Reading side-chain changes in a minibinder against a SET domain-containing protein

The target is a SET domain-containing protein from Cyanophyceae, possibly a single domain of it.

Target sequence: MALHQSSSTMAALPTATTPISSSIAQEPNQDNLQMTCTGSILVNDLDFTVFFTREAGFSRIELRRRSSGQRIAETFLSYDRNNSKGQAIWRGSVNDMADVTLVHLSNRPARVGDQVSVGYDGQWGRGTCR

Starting binder sequence: SDEELVELAEKLIKDIVENGKYDLDNEIMEIIHDSPSEEAAKRIAKLIYEKGPIGSKLRKQAYSAYRYLKPYIPNDPEIIEIIKKIKKE

Backbone model:
């Protein structure tokens, strides 16, 4: 009886989009990718930081005033759909009034070096993931 | 199609300008992201610029649209010129 682990709900999450079942040198931690995507919405004097993990996607964004560094918003993003170019669209809202939209500027699984386009309060800026 | 996307953007811009529905402006940028050609996306950006009153949120969105397009058509003189004009406003 495995008392340490039997009660955890194993989410058999489908990481099977890449069924790589090879030797010991394989790093199975591609599921552990964590990166941040940063950029600016210059017209609004804003910097953004988007947080990505393989499990949650582009799930959280922080907005800061460029001139002061003051955080003005933080919210979660949810996957909405892919557009016709295969770019994933993620959405959230700040105080139920201001929509936040992220477009992943790629049709492939997210990776370091990718770019995003982030919209807030009608203005948009480009960011890079690292 | 390109024409369909441009027509949709025209309708949204008209609704924003005439009815004050500025919460629709993210939808225009999503149409630009979805555009199959830079020519259509540039036509939409030009509509935003032309219909947006100076100082308005919609007019400033044209800056975002042209900045989005610049990496794809980096030496387009219209893009360079309009970015400069909007920055002066």

All structures and binding changes here are computed predictions, and none is confirmed by measurement.

Is the binder mutant p.Asn26Ile + p.Tyr63Met + p.Pro71Glu favourable or unfavourable for binding?

Prediction: Strongly unfavourable beside the starting design, which remains the incumbent, meaning the best so far. In that design, Asn26 in helix 2 hydrogen-bonds to and rests against target Trp124. In binder helix 4, Tyr63 lies against target Val43 and Pro71 grazes target Arg126. The mutant cannot be placed reliably on the target, and no single substitution can be blamed.

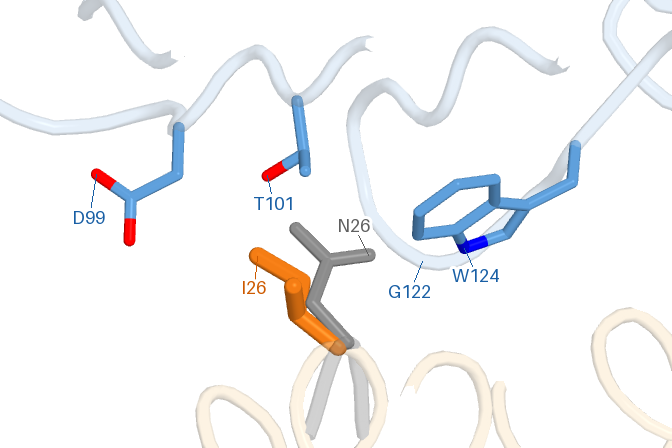
Close-up of p.Asn26Ile overlaid on the incumbent's pose, with the old side chain gray, the new one orange and target Asp99, Thr101, Gly122 and Trp124 blue. Only one of the repeated predictions is pictured each time, with dashes for its possible hydrogen bonds; the text goes by what most predictions agree on, which may be fewer bonds.

Following p.Leu5Lys + p.Asp25Leu + p.Gln61Leu, how does the binder compare with the incumbent?

Prediction: It binds better, and all three substitutions are carried forward. In binder helix 2, Leu25 settles against target Gly122, which Asp25 only brushes. In helix 4, Leu61 trades the glutamine's hydrogen bond to the backbone of target Gly122 for a backbone hydrogen bond with target Gln123. Binder position 5, in helix 1, has no steady contact either way. Glycine leaves its backbone exposed, so a nonpolar neighbour may suit it, though the gain belongs to the trio.

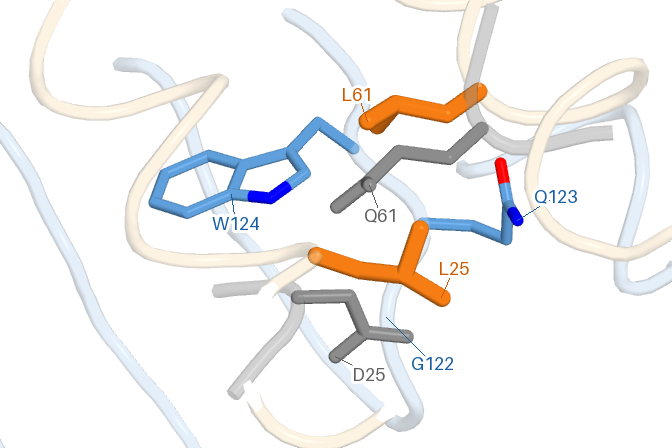
Substitutions p.Gln61Leu + p.Asp25Leu with target Gly122, Gln123 and Trp124.

How does p.Glu30His + p.His33Tyr + p.Tyr72Phe look for binding?

Prediction: Very poor; binding deteriorates sharply. In the incumbent's helix 2, Glu30 forms salt bridges with target Arg81 and Arg91, while His33 nestles among target Val103, Ser117 and Trp124. Binder Tyr72, in helix 4, only skims the target. With no dependable model of the mutant complex, the helix 2 changes are suspects only because they replace richer contacts.

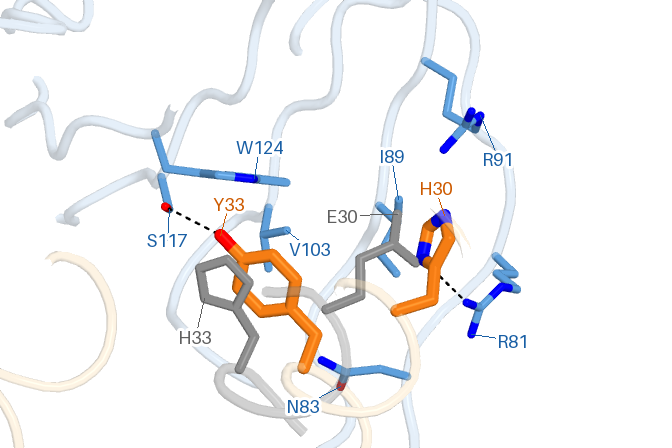
Substitutions p.His33Tyr + p.Glu30His with target Arg81, Arg91, Val103, Ser117 and Trp124.

How does the p.Glu30Lys mutant stack up against the incumbent on binding?

Prediction: Far behind it. Lysine keeps the glutamate's contact with target Trp124 and adds one with target Thr101, but the salt bridges vanish and a positive charge now sits near target Arg91. Turning attraction into repulsion probably outweighs the extra packing.

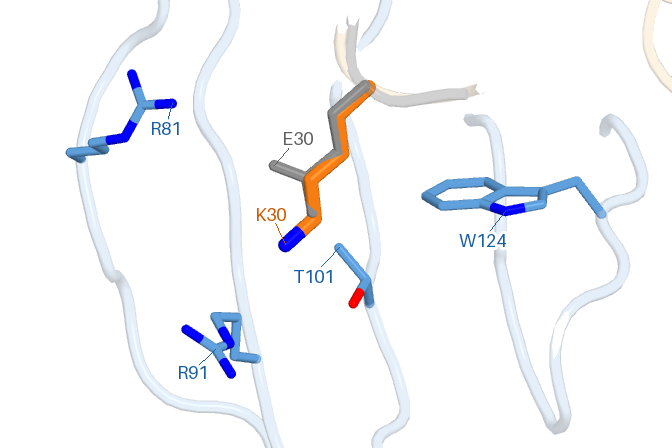
Substitution p.Glu30Lys with target Arg81, Arg91, Thr101 and Trp124.

Does the p.Glu30Arg mutant hold on to the target more tightly?

Prediction: Seemingly not; its grip loosens greatly. The new arginine lies against target Arg91 and Trp124, but brings its positive charge close to target Arg81 and Arg91, both partners of the glutamate. Together with the lysine result, this suggests that the basic patch disfavours a cation whatever its shape.

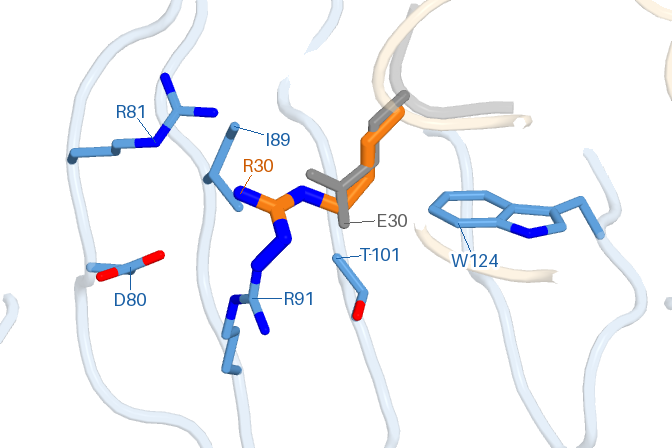
Substitution p.Glu30Arg with target Arg81, Ile89, Arg91 and Trp124.

Is p.His33Asn favourable or unfavourable for binding?

Prediction: Strongly unfavourable. Besides its packing, binder His33 makes a hydrogen bond to target Ser117 and a backbone hydrogen bond with target Lys85. No trustworthy bound arrangement emerges with asparagine, which can hydrogen-bond but lacks the ring. The site may require histidine's size and polarity together, a reading that also fits the mutant carrying the bulkier tyrosine.

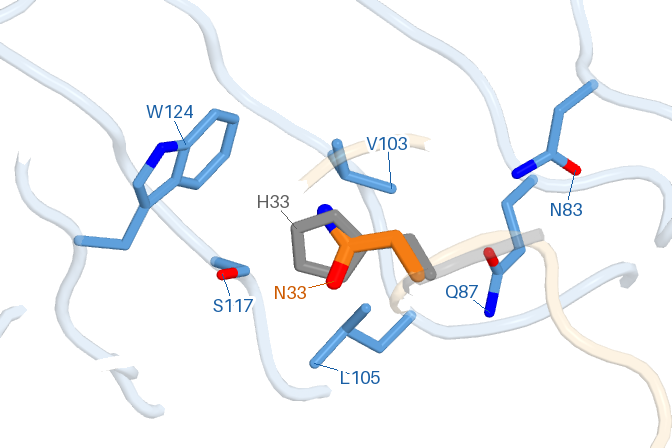
Substitution p.His33Asn overlaid on the incumbent's pose, with target Val103, Ser117 and Trp124.

Following p.Asp34Met, how does the binder compare with the incumbent?

Prediction: It binds comparably, and the incumbent stays. At the end of binder helix 2, methionine keeps the aspartate's packing against target Asn83 but drops its hydrogen bonds to target Ser84. Binder Glu30 also loses its bridge to target Arg91 and its packing against target Trp124, and binder His33 its backbone bond with target Lys85. The contacts do not explain why these losses cost so little.

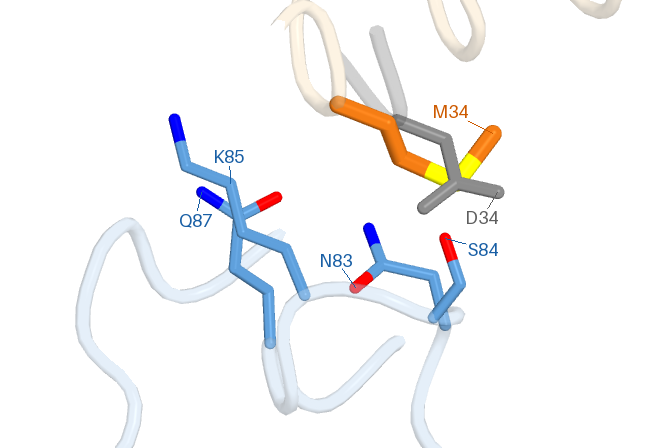
Substitution p.Asp34Met with target Asn83, Ser84, Lys85 and Gln87.

How does p.Ala40Thr look for binding?

Prediction: Unremarkable, with binding about unchanged. Neither alanine nor threonine makes a lasting target contact from this spot in binder helix 3, so the added hydroxyl and bulk presumably have little to act on. The substitution is not kept.

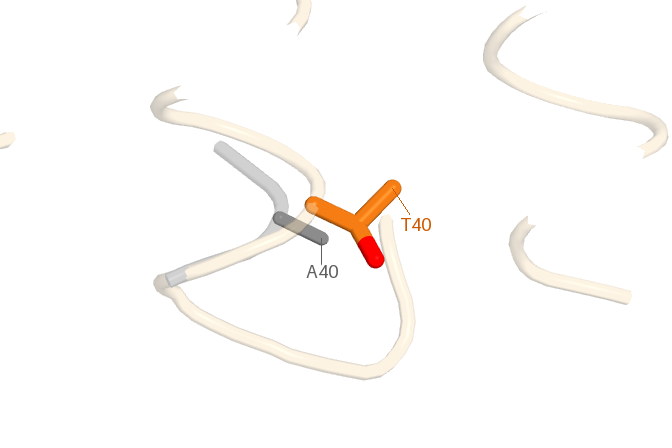
Substitution p.Ala40Thr, with no target residue close enough to draw.

How does p.Leu61Phe + p.Pro71Gly + p.Tyr72Phe stack up against the incumbent on binding?

Prediction: Far behind it. In binder helix 4, Leu61 has a backbone hydrogen bond with target Gln123, while Pro71 and Tyr72 lightly touch target Arg126. The mutant's position on the target is uncertain. A ring at 61 might crowd the interface, or glycine might loosen the helix end, but the effects cannot be separated.

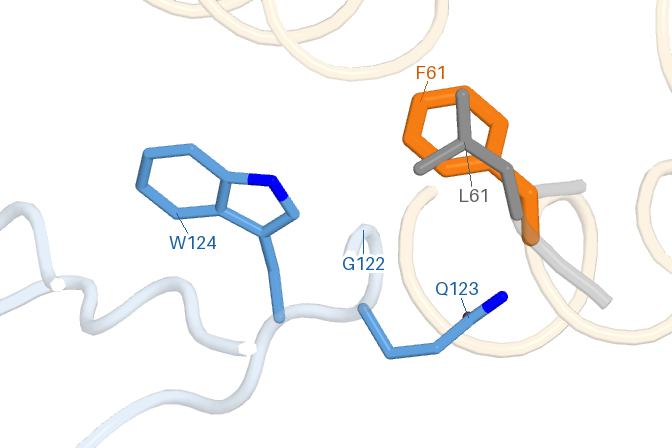
Substitution p.Leu61Phe with target Gly122, Gln123 and Trp124.

Does the p.Asn26Trp mutant hold on to the target more tightly?

Prediction: Seemingly not; its grip is far looser. Binder Asn26 offers target Trp124 both a hydrogen bond and close packing, and the mutant finds no convincing way to sit. Tryptophan is much larger and lacks a side-chain oxygen to accept a hydrogen bond. The position appears to suit a small polar group, consistent with the earlier mutant containing isoleucine.

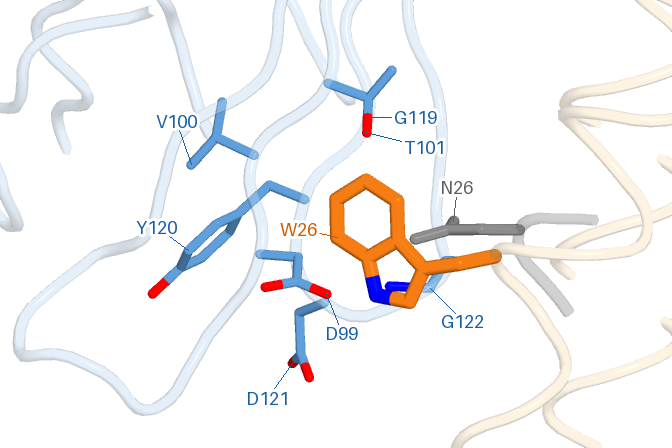
Substitution p.Asn26Trp with target Asp99, Thr101, Tyr120 and Gly122.

Is p.Leu25Tyr + p.Met29Phe + p.Tyr72His favourable or unfavourable for binding?

Prediction: Strongly unfavourable. In binder helix 2, Tyr25 still meets target Gly122 and Phe29 still meets target Trp124, while binder His72 turns a faint contact with target Arg126 into a hydrogen bond. These contacts do not explain the loss. The binder does shift on the target, however, perhaps to make room for the rigid new rings.

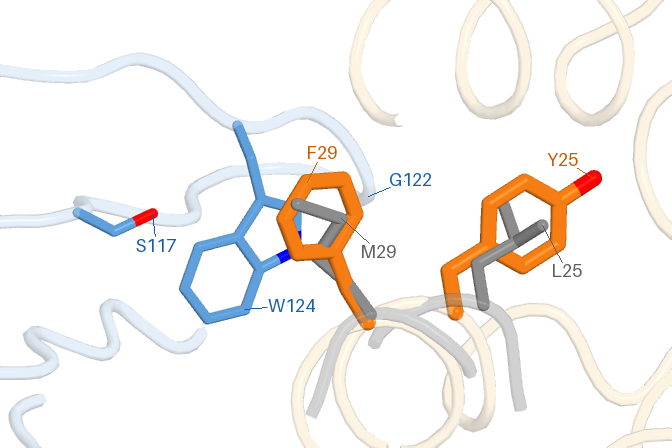
Substitutions p.Met29Phe + p.Leu25Tyr with target Ser117, Gly122 and Trp124.

Following p.Met29Leu, how does the binder compare with the incumbent?

Prediction: It binds far worse. Binder Met29 lies against target Trp124, whereas the leucine mutant has no reliable placement. Both side chains are hydrophobic, so shape is the likelier issue. Methionine's flexible, unbranched chain may follow the indole surface in a way that neither leucine nor phenylalanine can.

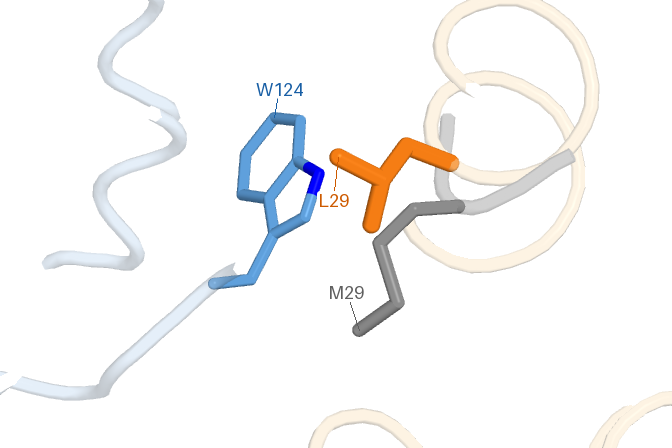
Substitution p.Met29Leu overlaid on the incumbent's pose, with target Trp124.

How does p.Lys57Tyr look for binding?

Prediction: Very poor; binding falls steeply. In binder helix 4, Lys57 forms a salt bridge with target Asp121 and a backbone hydrogen bond with target Gln123. The mutant complex is too uncertain to read, but a bulky, uncharged ring is plausibly a poor replacement beside an acidic loop residue.

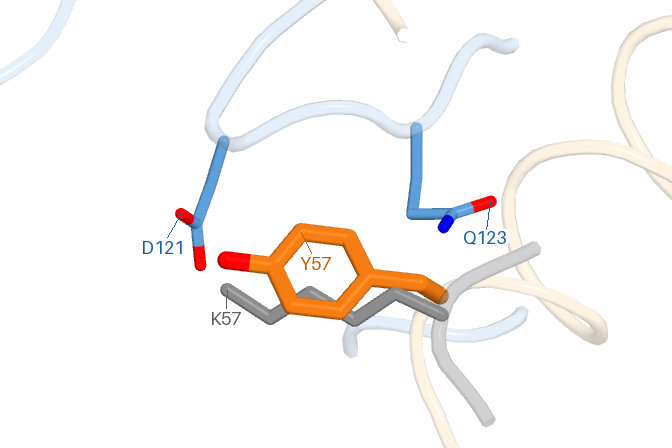
Substitution p.Lys57Tyr overlaid on the incumbent's pose, with target Asp121 and Gln123.

How does p.Lys57Phe + p.Lys60Ile + p.Tyr72Val stack up against the incumbent on binding?

Prediction: Far behind it. These helix 4 substitutions remove the charge that pairs with target Asp121 and replace binder Lys60 and Tyr72, which make only glancing contacts. No credible bound model results. The ring at 57 could be enough, given the tyrosine result, although the other changes may contribute.

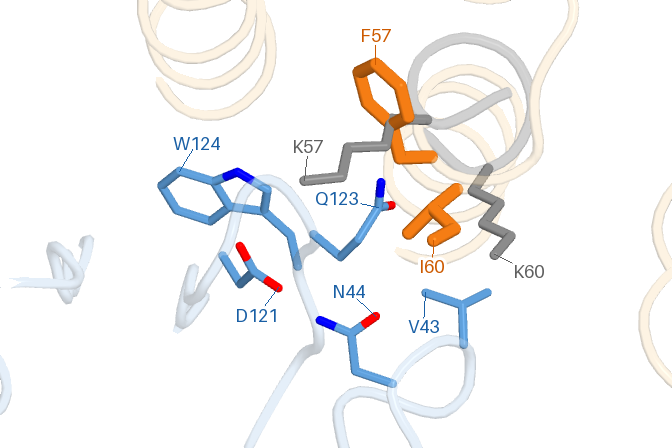
Substitutions p.Lys57Phe + p.Lys60Ile overlaid on the incumbent's pose, with target Val43, Asp121 and Gln123.

Does the p.Tyr68Asn mutant hold on to the target more tightly?

Prediction: Seemingly not; its grip weakens greatly. In binder helix 4, Tyr68 presses against target Leu105 and Arg126 and has a backbone hydrogen bond with that arginine. Asparagine keeps this bond and adds another, but the packing disappears, as does that of binder Tyr63 against target Val43. An extra hydrogen bond apparently cannot replace the ring's broad surface.

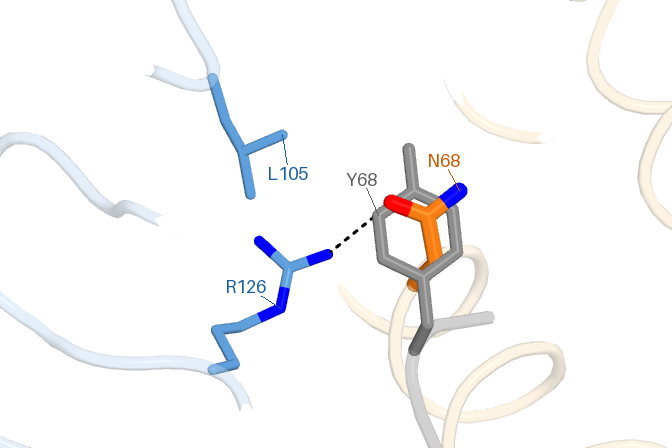
Substitution p.Tyr68Asn with target Leu105 and Arg126.

Is p.Ser35Val favourable or unfavourable for binding?

Prediction: Favourable, and this mutant becomes the incumbent. In the binder loop after helix 2, valine makes the same backbone hydrogen bond with target Lys85 as serine. The gains lie elsewhere: target Ser84 acquires a hydrogen bond with binder Lys5 and a backbone hydrogen bond with binder Asp34. Valine's branching restricts backbone motion and may help position these neighbours.

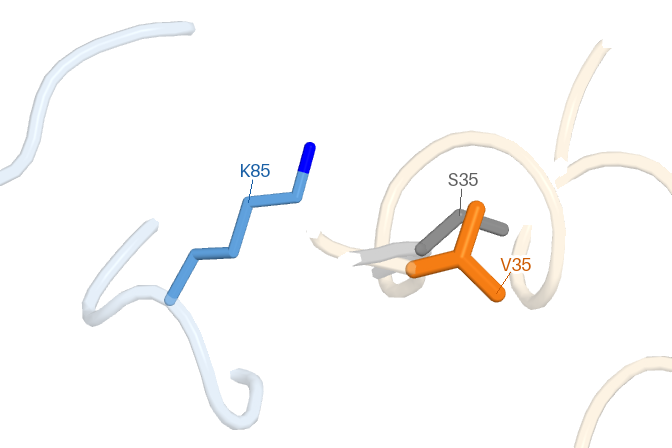
Substitution p.Ser35Val with target Lys85.

Following p.Tyr68Thr, how does the binder compare with the incumbent?

Prediction: It binds far worse. Threonine merely grazes target Ser117, giving up the tyrosine's packing against target Leu105 and Arg126 and its backbone hydrogen bond. Binder Pro71 comes to rest against that arginine, while binder Tyr72 loses a hydrogen bond to it. As with asparagine, a short side chain seems unable to cover this patch.

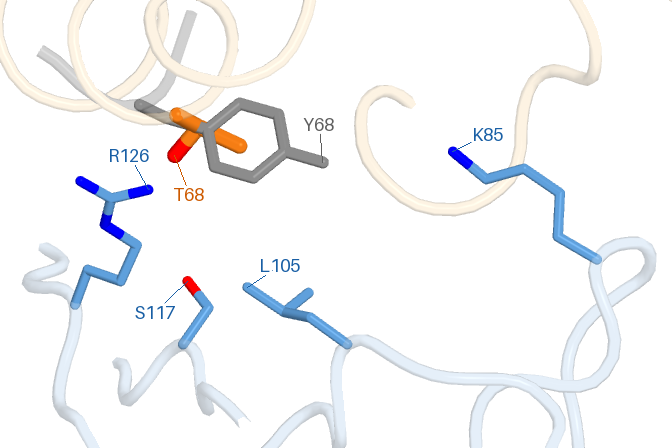
Substitution p.Tyr68Thr with target Lys85, Leu105, Ser117 and Arg126.

How does p.Tyr22Asp + p.Asn26Asp + p.Arg67Glu look for binding?

Prediction: Promising; binding improves, and all three substitutions join the incumbent. In binder helix 2, Asp26 preserves the asparagine's hydrogen bond and packing with target Trp124, and position 22 still has no steady contact. In helix 4, Glu67 brushes target Arg126, whereas Arg67 brushes target Leu42. Binder Pro71 gains packing against target Arg126, but binder Lys5 and Tyr72 lose their hydrogen bonds to the target, and binder Lys60 eases off target Val43. These contacts do not clearly explain the gain; added negative charge may suit an arginine-rich site.

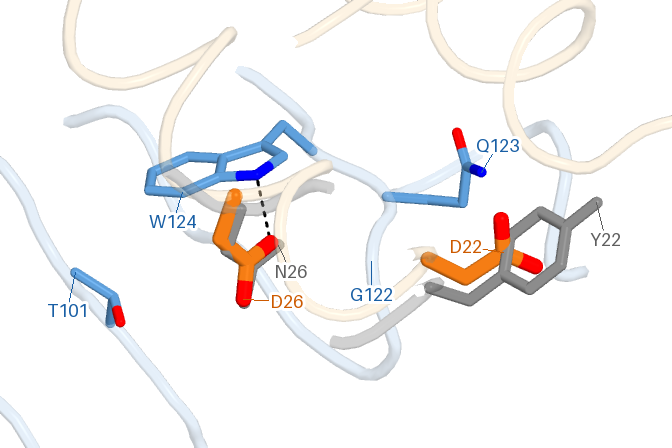
Substitutions p.Asn26Asp + p.Tyr22Asp with target Thr101, Gly122, Gln123 and Trp124.

How does p.Asp26Glu + p.Lys60Asn + p.Tyr72Ala stack up against the incumbent on binding?

Prediction: Far behind it. Binder Glu26 still lies against target Trp124, but loses the hydrogen bond and carries its negative charge close to target Asp99. Binder Asn60 gains packing against target Val43, while Ala72 gives up the tyrosine's contact with target Arg126. Repulsion from the longer acid and loss of the ring are both plausible causes.

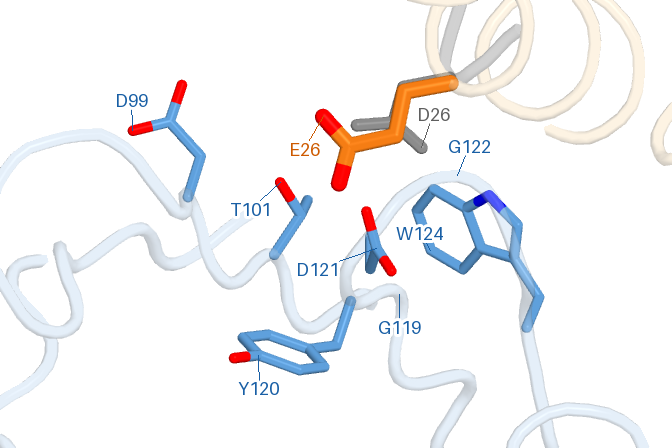
Substitution p.Asp26Glu with target Asp99, Thr101 and Trp124.

The best design overall carries p.Leu5Lys + p.Tyr22Asp + p.Asp25Leu + p.Asn26Asp + p.Ser35Val + p.Gln61Leu + p.Arg67Glu and is predicted to bind far better than the start, with a confidently modelled interface.

Final binder sequence: SDEEKVELAEKLIKDIVENGKDDLLDEIMEIIHDVPSEEAAKRIAKLIYEKGPIGSKLRKLAYSAYEYLKPYIPNDPEIIEIIKKIKKE

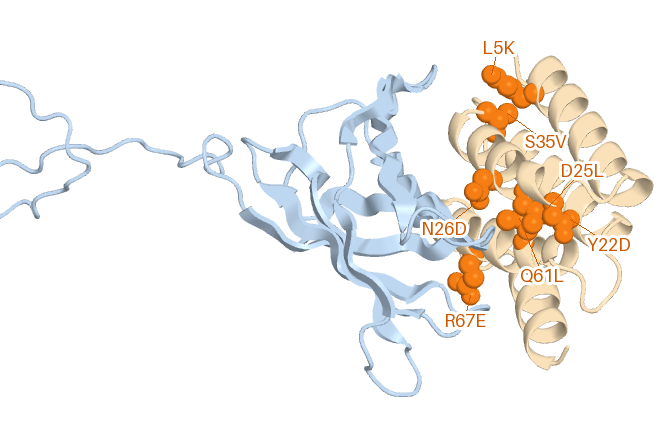
The whole final complex, with the target pale blue, the binder pale orange and the side chains that differ from the start as orange spheres.

The predictions favour a binder whose helices 2 and 4 gather around target Trp124. On helix 2, they favour a short polar Asp or Asn at 26, flexible Met at 29, acidic Glu at 30 facing target Arg91, and His at 33 against target Val103 and Ser117. On helix 4, they favour a broad Tyr ring at 68 over target Leu105 and Arg126, and Lys over an aromatic at 57, although its salt bridge is absent from the final model. Binder Ser64 hydrogen-bonds to target Gln123 and Trp124 but is never varied.

Around this core, the predictions favour Val at binder position 35, while Leu at 25 and 61 and acids at 22, 26 and 67 have support only in combination. Positions 34 and 40 tolerate the substitutions tried. The changes expected to weaken binding are a positive charge at 30, a long or bulky side chain at 26, branching at 29, and a small side chain in place of the ring at 33 or 68.